Designing a nanobody against a bacterial acyl carrier protein

The nanobody covers a largely helical surface of a bacterial acyl carrier protein, where exposed leucines lie between acidic and polar side chains, next to a proline-containing loop. Every structure and binding verdict here comes from computation, not from experiment.

Target sequence: MRMSIEADLGRFICSEVVPEGGVTRGEALISSGKVDSLGLLQILGYIEQNYGVTLLASGNPKDFESIHTLSAAILRARTRSV

Starting nanobody: QVQLVESGGGLVQAGGSLRLSCAASGLTISSYTMGWFRQAPGKEREFVAAINRTGLTLYADSVKGRFTISRDNSKNTQYLQMNSLKPEDTAVYYCAARGRRRGGSGRVVYYWGQGTQVTVSS

Here is the predicted structure of the unmutated complex.
């Protein structure tokens, strides 16, 4: 059964990135303080390894605000790579 | 255990350059997100630069274009090249490593170095 990008990111972020508590798919990650700069880079590294995309160089800062916006950014990047 | 040891700090005139090193033991830097933070007197610690496991880098806006983070996995050491230094760069600089503890089931942790003083005079 294929896990959605959002479900996979939610699992990774809650278990590996944030030190405590959970996050919801729409919850602010950076502006809330739950994810700092190293945490963000950890998330982007996970995305590169598991989805084959590099979001940082051309990313809109709003793409990194939540699990939902990250998932949408991944989908856009994968569509471009064909 | 895990140890991060910074070196390369010192006194330098504005416009000058310094290269900071962070030698790691007890962890393999290629398995962690590595970074540099700094703290000036009376201020909160702030992010400077980071490099992740795949080599992707991120910089604070205040240092972008002047500072470069890099690593040498064979020496288990990361570096911060600081060019065009300004008096506002004066701070204690800290090496950091972020990731899961060895053993696989642990929580995300930060490891910190002791810091190295950088002083930029005008």
């Amino acid at each position: 059964m294929r896990m959605s990008i959002e479900a996979d990111l939610g699992r990774f972020i809650c278990s590996e990135v944030v030190p405590e508590g959970g996050v919801t798919r729409g919850e602010a990650l950076i502006s809330s303080g739950k994810v700092d700069s190293l945490g963000l880079l950890q998330i982007l590294g996970y995305i590169e390894q598991n989805y084959g995309v590099t979001l940082l160089a051309s990313g809109n800062p709003k793409d990194f605000e939540s699990i939902h916006t990250l998932s949408a950014a991944i989908l856009r990047a994968r569509t471009r790579s064909v | 255990q895990v140890q991060l040891v910074e070196s390369g700090g010192g006194l330098v005139q504005a416009g000058g350059s310094l290269r900071l090193s962070c030698a790691a033991s007890g962890l393999t830097i290629s398995s962690y997100t590595m970074g540099w933070f700094r703290q000036a007197p009376g201020k909160e610690r702030e992010f400077v630069a980071a490099i992740n496991r795949t080599g992707l880098t991120l910089y604070a806006d205040s240092v972008k274009g002047r500072f470069t983070i890099s690593r040498d996995n064979s020496k288990n050491t990361q570096y911060l090249q600081m060019n065009s230094l300004k008096p506002e760069d004066t701070a204690v600089y800290y090496c950091a490593a972020r990731g899961r503890r060895r053993g696989g089931s642990g929580r995300v942790v930060y490891y910190w170095g002791q810091g190295t003083q950088v002083t930029v005079s005008s």

Residues are numbered sequentially along each chain, not by an antibody scheme. At the start, the binder's framework residues F37 and F47 rest against target L38, CDR2 lies over target L41, and CDR3 reaches target E16, V17 and D36. All swaps are in the binder, and each trial is compared with the template, the best design so far.

1. Do T33W in CDR1 and Y110W in CDR3 compromise binding relative to the template? Prediction: yes, they compromise it. In the template, T33 touches target L38 and L41, while Y110 meets target L38 and hydrogen-bonds to target D36. The variant has no reliable placement. Either tryptophan may be too bulky, and the second also removes the tyrosine hydroxyl.

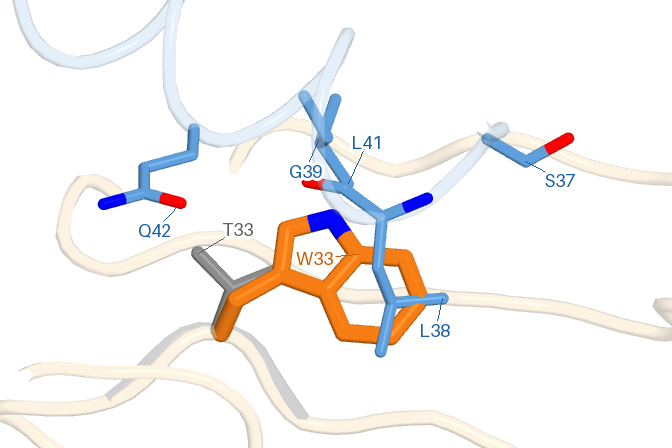
T33W overlaid on the template's pose near target L38, L41 and Q42, with the old side chain gray, the new one orange and target residues blue. Here and below, any dashes link polar atoms that lie close in one sampled model; the text counts only contacts that most of the models share.

2. What happens to binding with L58M in CDR2? Prediction: it likely stays put. Leucine contacts target S37 and L41; methionine keeps L41 and trades S37 for target L40 and A57. One greasy side chain seems to serve as well as the other, and the template keeps leucine.

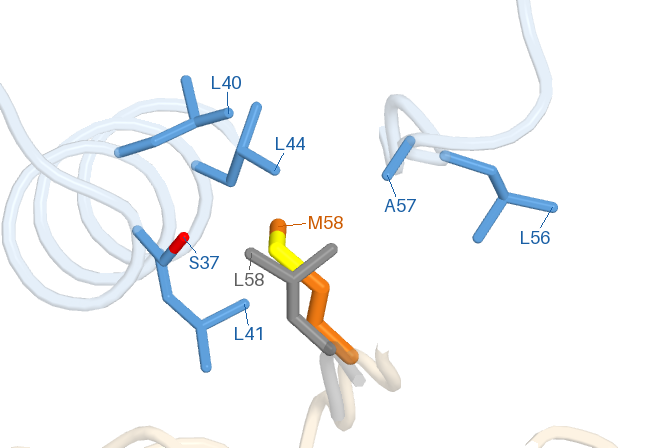
L58M beside target S37, L40, L41 and A57.

3. Do T33Y and Y110R give the target a stronger partner? Prediction: no, a weaker one, with no dependable pose. Arginine could in principle pair with target D36, but it gives up the ring lying against target L38. Tyrosine at 33 may also crowd target L38 and L41. The two effects cannot be separated.

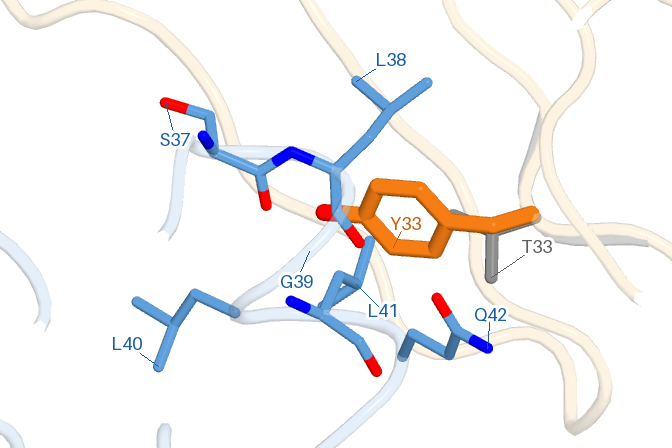
T33Y overlaid on the template's pose near target L38, L41 and Q42.

4. Is T33F tolerated without loss of affinity? Prediction: no, affinity is lost. This single swap leaves the placement uncertain. Every aromatic residue tried here so far goes with that result, suggesting that in the starting arrangement threonine's space beside target L38 and L41 is too tight for a ring.

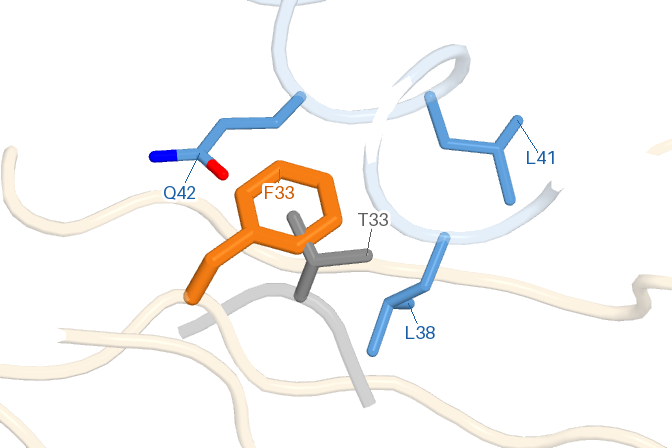
T33F with target L38, L41 and Q42.

5. Does L56F in CDR2 compromise binding? Prediction: yes, it does. The binder's leucine nestles against target L41 and L44, whereas the phenylalanine variant finds no convincing pose. Both side chains are hydrophobic, so shape or size is the likelier problem.

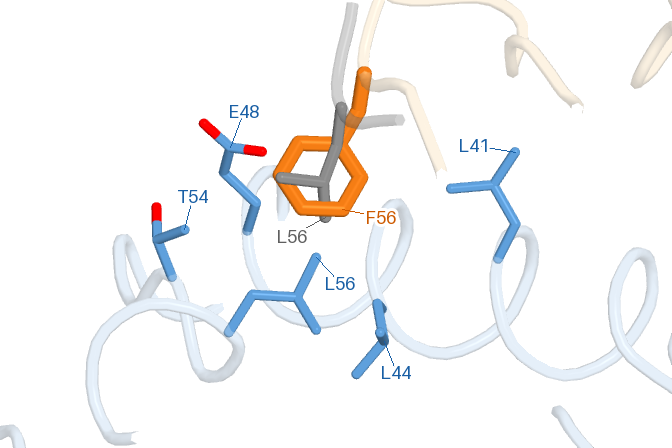
Binder swap L56F near target L41, L44 and E48.

6. What happens to binding with A96L at the base of CDR3? Prediction: it likely goes down. Alanine has no lasting contact with the target, and the leucine variant cannot be placed with confidence. The contacts offer no explanation, and the starting design remains the template.

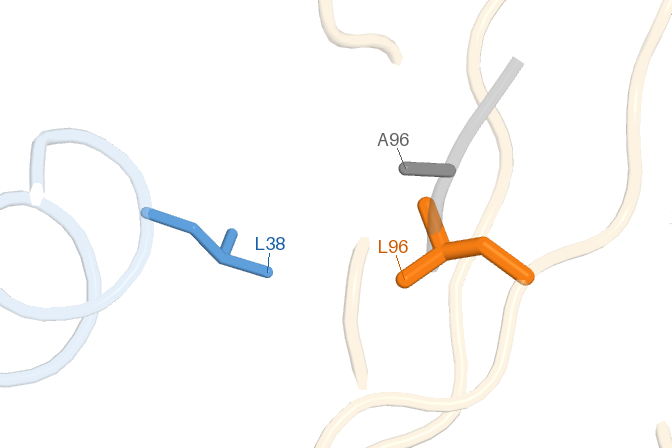
A96L near target L38.

7. Do T33F and L56F together give the target a stronger partner? Prediction: yes, a far stronger one, in a shifted pose. Binder position 33 moves from target L38 and L41 to L41 and Q42. Binder position 56 leaves target L41 and L44 for E48 and Q49, whose side-chain carbons can support a ring.

The framework follows: F37 gains target L41, and F47 exchanges target S37 and L38 for target L41 and L56. Binder A50 loses target L38. Each swap is unfavorable alone, so the pair apparently supports an arrangement that neither can hold separately. Both enter the template.

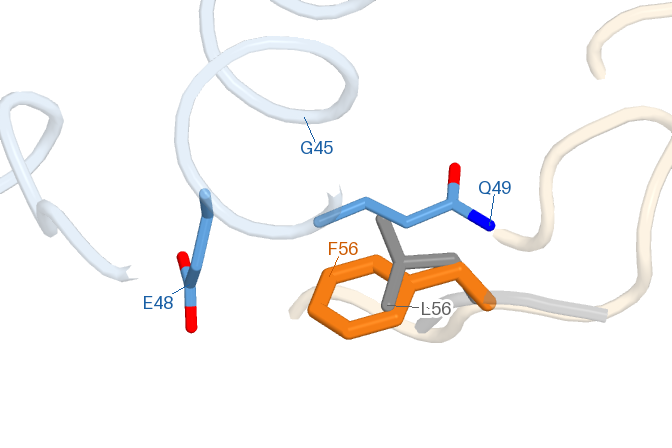
L56F beside target G45, E48 and Q49, with the old binder overlaid on the new pose.

8. Are F33V and, in CDR3, R100I tolerated without loss of affinity? Prediction: no, much affinity is lost. Valine contacts target L38 and L41 instead of L41 and Q42. Isoleucine cannot replace arginine's hydrogen bonds to the backbone of target C14 and V18, and only grazes target E16. The pose shifts, and binder N52 loses its hydrogen bond to target Q49. Either swap could be responsible.

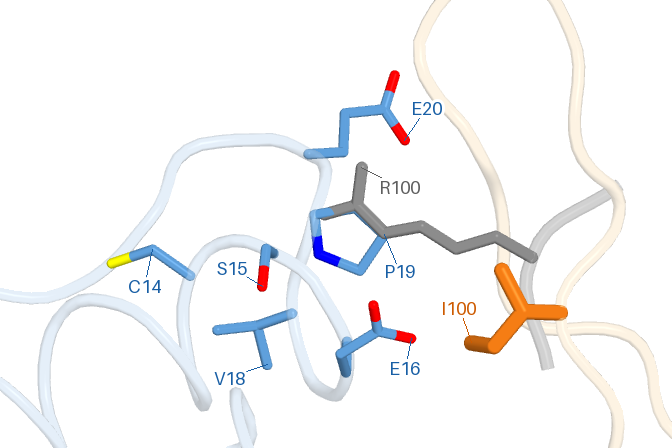
R100I near target C14, E16 and V18.

9. Does V108I in CDR3 compromise binding? Prediction: no, it is an improvement. Valine touches target P19, and isoleucine reaches target V18 as well. The extra carbon probably covers more of this nonpolar loop while preserving the branched shape. I108 joins the template.

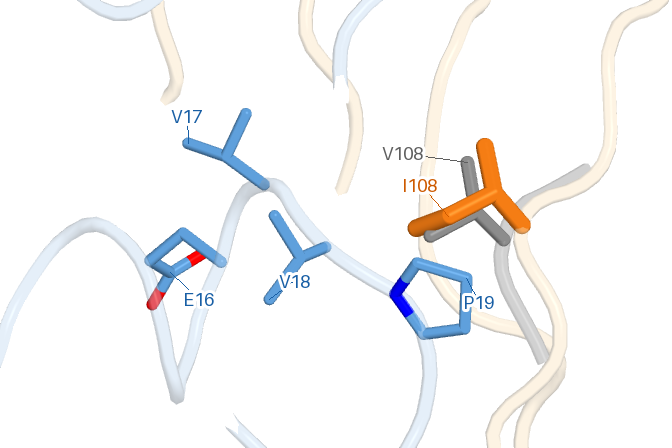
V108I beside target V18 and P19.

10. What happens to binding with L58Y and I108V? Prediction: it likely falls sharply. Binder L58 sits against target G45 and L56, while tyrosine meets G45 and Q42. Valine loses target V18 and P19 and merely brushes target D36. Binder F33 and F37 lose target L41, and the bond from binder N52 to target Q49 disappears. Undoing the previous gain probably contributes, but tyrosine's share is unknown.

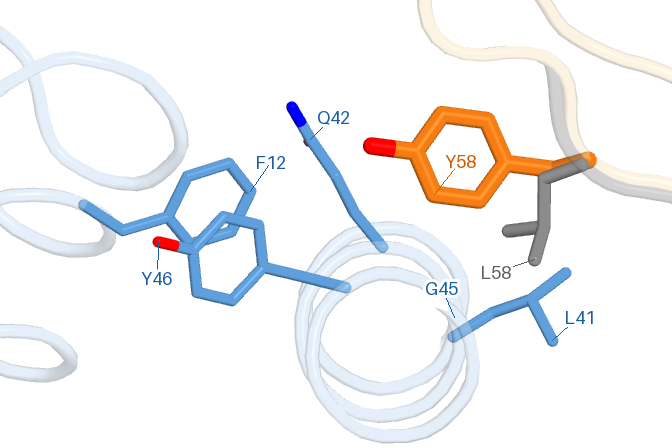
L58Y near target Q42 and G45, with the old binder overlaid on the new pose.

11. Do R53P and L58I, both in CDR2, give the target a stronger partner? Prediction: no, a far weaker one, with no trustworthy placement. Proline removes arginine's salt bridge to target E16 and restricts the loop's backbone. Isoleucine branches closer to the backbone than leucine and may fit less well at target G45 and L56. Neither is tested alone.

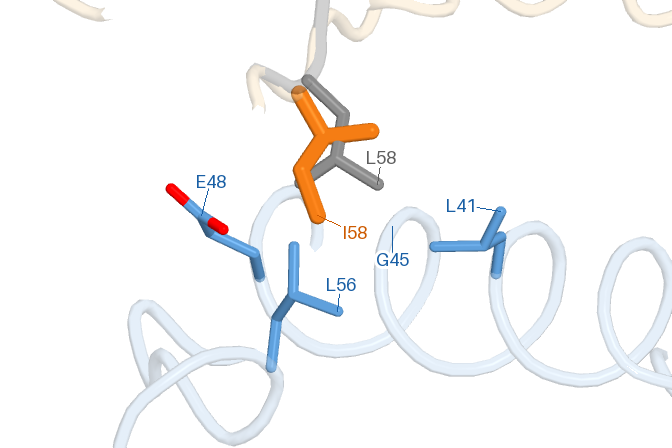
L58I overlaid on the template's pose near target G45 and L56.

12. Is F33I tolerated without loss of affinity? Prediction: no, the loss is large. Isoleucine keeps target Q42 but trades L41 for L38. The pose slips: binder F47 returns to target S37 and L38, both framework phenylalanines leave target L41, and binder N52 no longer bonds to target Q49. Hydrophobicity alone seems insufficient, and the ring probably holds the newer pose in place.

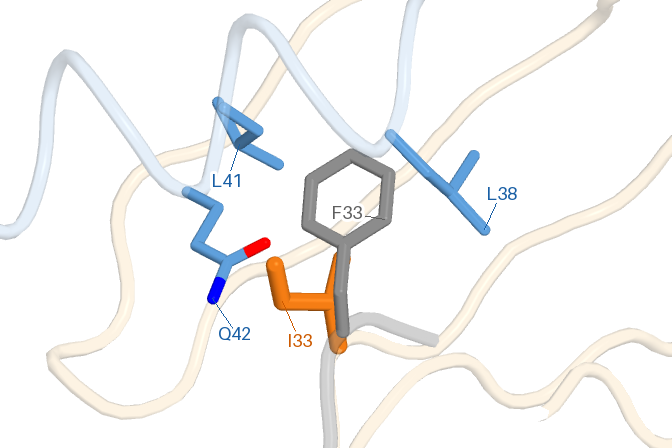
F33I with target L38, L41 and Q42, the old binder overlaid on the new pose.

13. Does F56I compromise binding? Prediction: yes, severely. Phenylalanine lies along target E48 and Q49, and with isoleucine no credible pose emerges. With F33 present, both leucine and isoleucine fare poorly here, which suggests that this stretch of helix suits a broad, flat side chain.

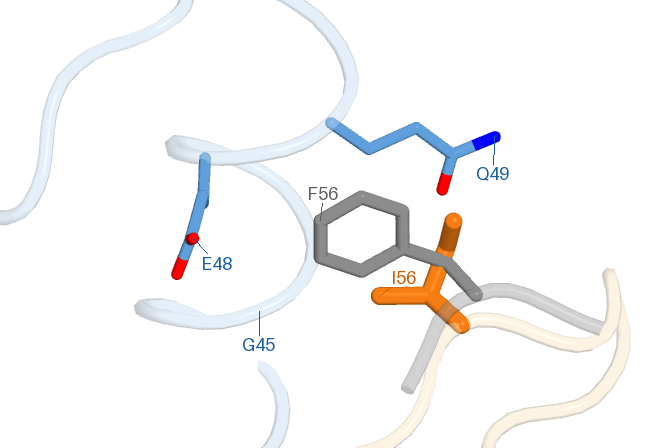
F56I beside target G45, E48 and Q49.

14. What happens to binding with L58M and Y110S? Prediction: it likely goes up. Methionine keeps target G45 and exchanges target L56 for L44. Serine gives up tyrosine's contact with target L38, but its hydroxyl maintains the hydrogen bond to target D36.

Binder F33 and A96 now touch target L38, and binder I108 gains target E16, although binder R98 loses its packing against target V17 and binder W112 leaves target L38. The smaller residue may let its neighbors settle closer. L58M is neutral in trial 2, but that is a different pose, so neither swap can claim the credit. Both enter the template.

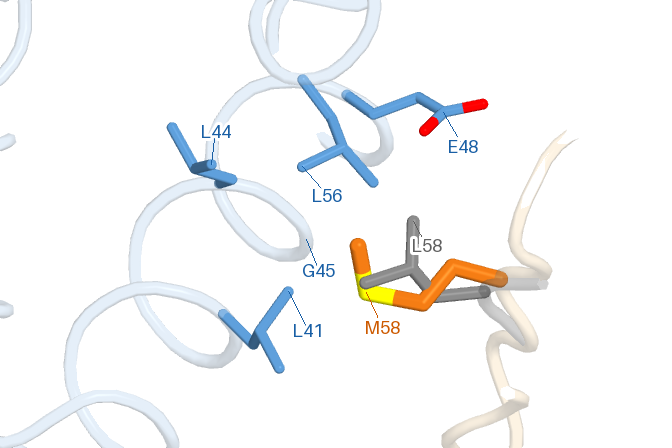
L58M near target L44, G45 and L56.

15. Do R98I and S110N, both in CDR3, give the target a stronger partner? Prediction: no, a much weaker one, and its position is unresolved. Binder R98 forms a salt bridge with target D36, hydrogen-bonds to the backbone of target V17 and lies against target L38 and G39. Isoleucine can make neither polar interaction. That is a plausible cause, but asparagine may also disturb serine's bond to target D36.

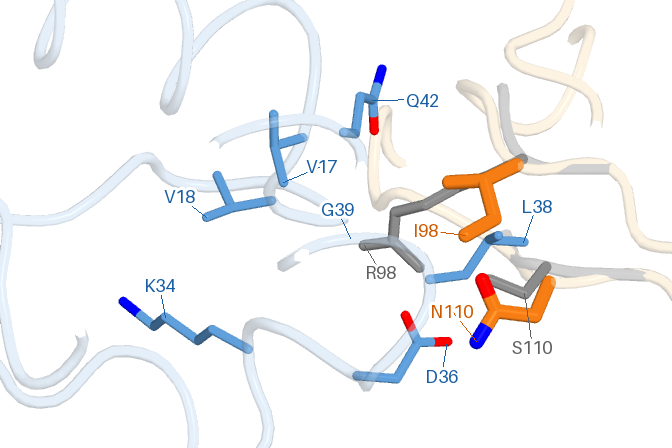
R98I and S110N overlaid on the template's pose near target V17, D36 and L38.

16. Is N52S in CDR2 tolerated without loss of affinity? Prediction: no, affinity is lost. Asparagine hydrogen-bonds to target Q49, whereas serine, probably too short, makes no persistent contact. The backbone hydrogen bond between binder I108 and target P19 also disappears. The template keeps N52.

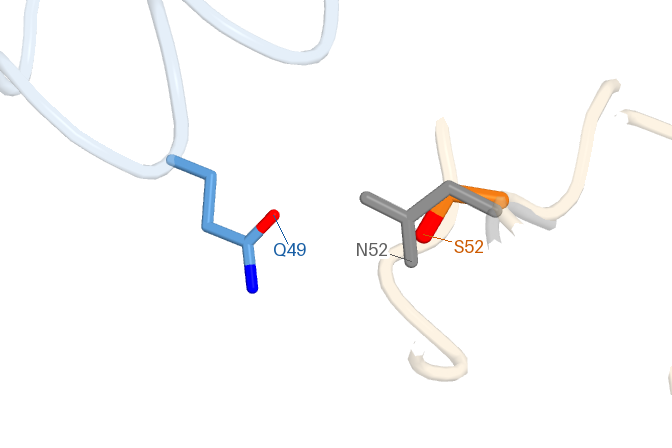
N52S near target Q49.

The best design overall comes from trial 14 and carries T33F, L56F, L58M, V108I and Y110S. It is predicted to bind far better than the start, with a confidently modelled interface.

Final nanobody: QVQLVESGGGLVQAGGSLRLSCAASGLTISSYFMGWFRQAPGKEREFVAAINRTGFTMYADSVKGRFTISRDNSKNTQYLQMNSLKPEDTAVYYCAARGRRRGGSGRIVSYWGQGTQVTVSS

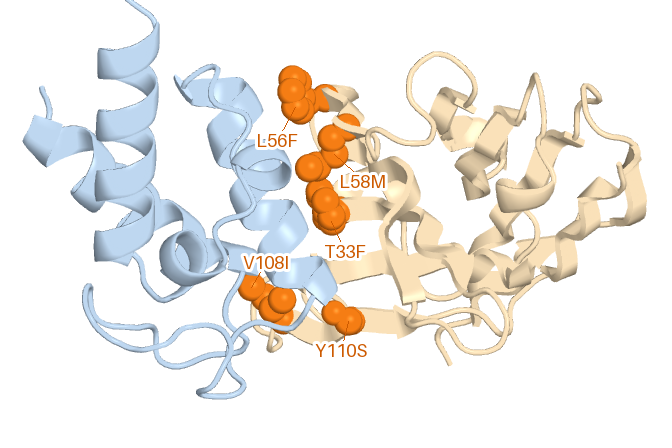
The final complex, with the target pale blue, the binder pale orange and side chains that differ from the start as orange spheres.

For this target, the predictions favor a hydrophobic center built on paired phenylalanines: binder F33 over target L38, L41 and Q42, and binder F56 along target E48 and Q49. Framework F37 and F47 help cover the target's leucines. Binder position 108 favors isoleucine against target V18 and P19. Methionine at 58, beside target L44 and G45, is favored in combination with serine at 110.

Around this center, the predictions favor polar partners. Binder N52 and T54 bond to target Q49, R53 pairs with target E16, R98 and S110 engage target D36, and R100 reaches the backbone of target S15. Of these, only N52 is tested alone.

The predictions argue against installing either phenylalanine without the other, replacing either with a branched aliphatic residue, or shortening N52 to serine. Leucine at 96 is unfavorable in the starting design. Trading the interface arginines for nonpolar residues also looks risky, although that evidence comes only from paired swaps.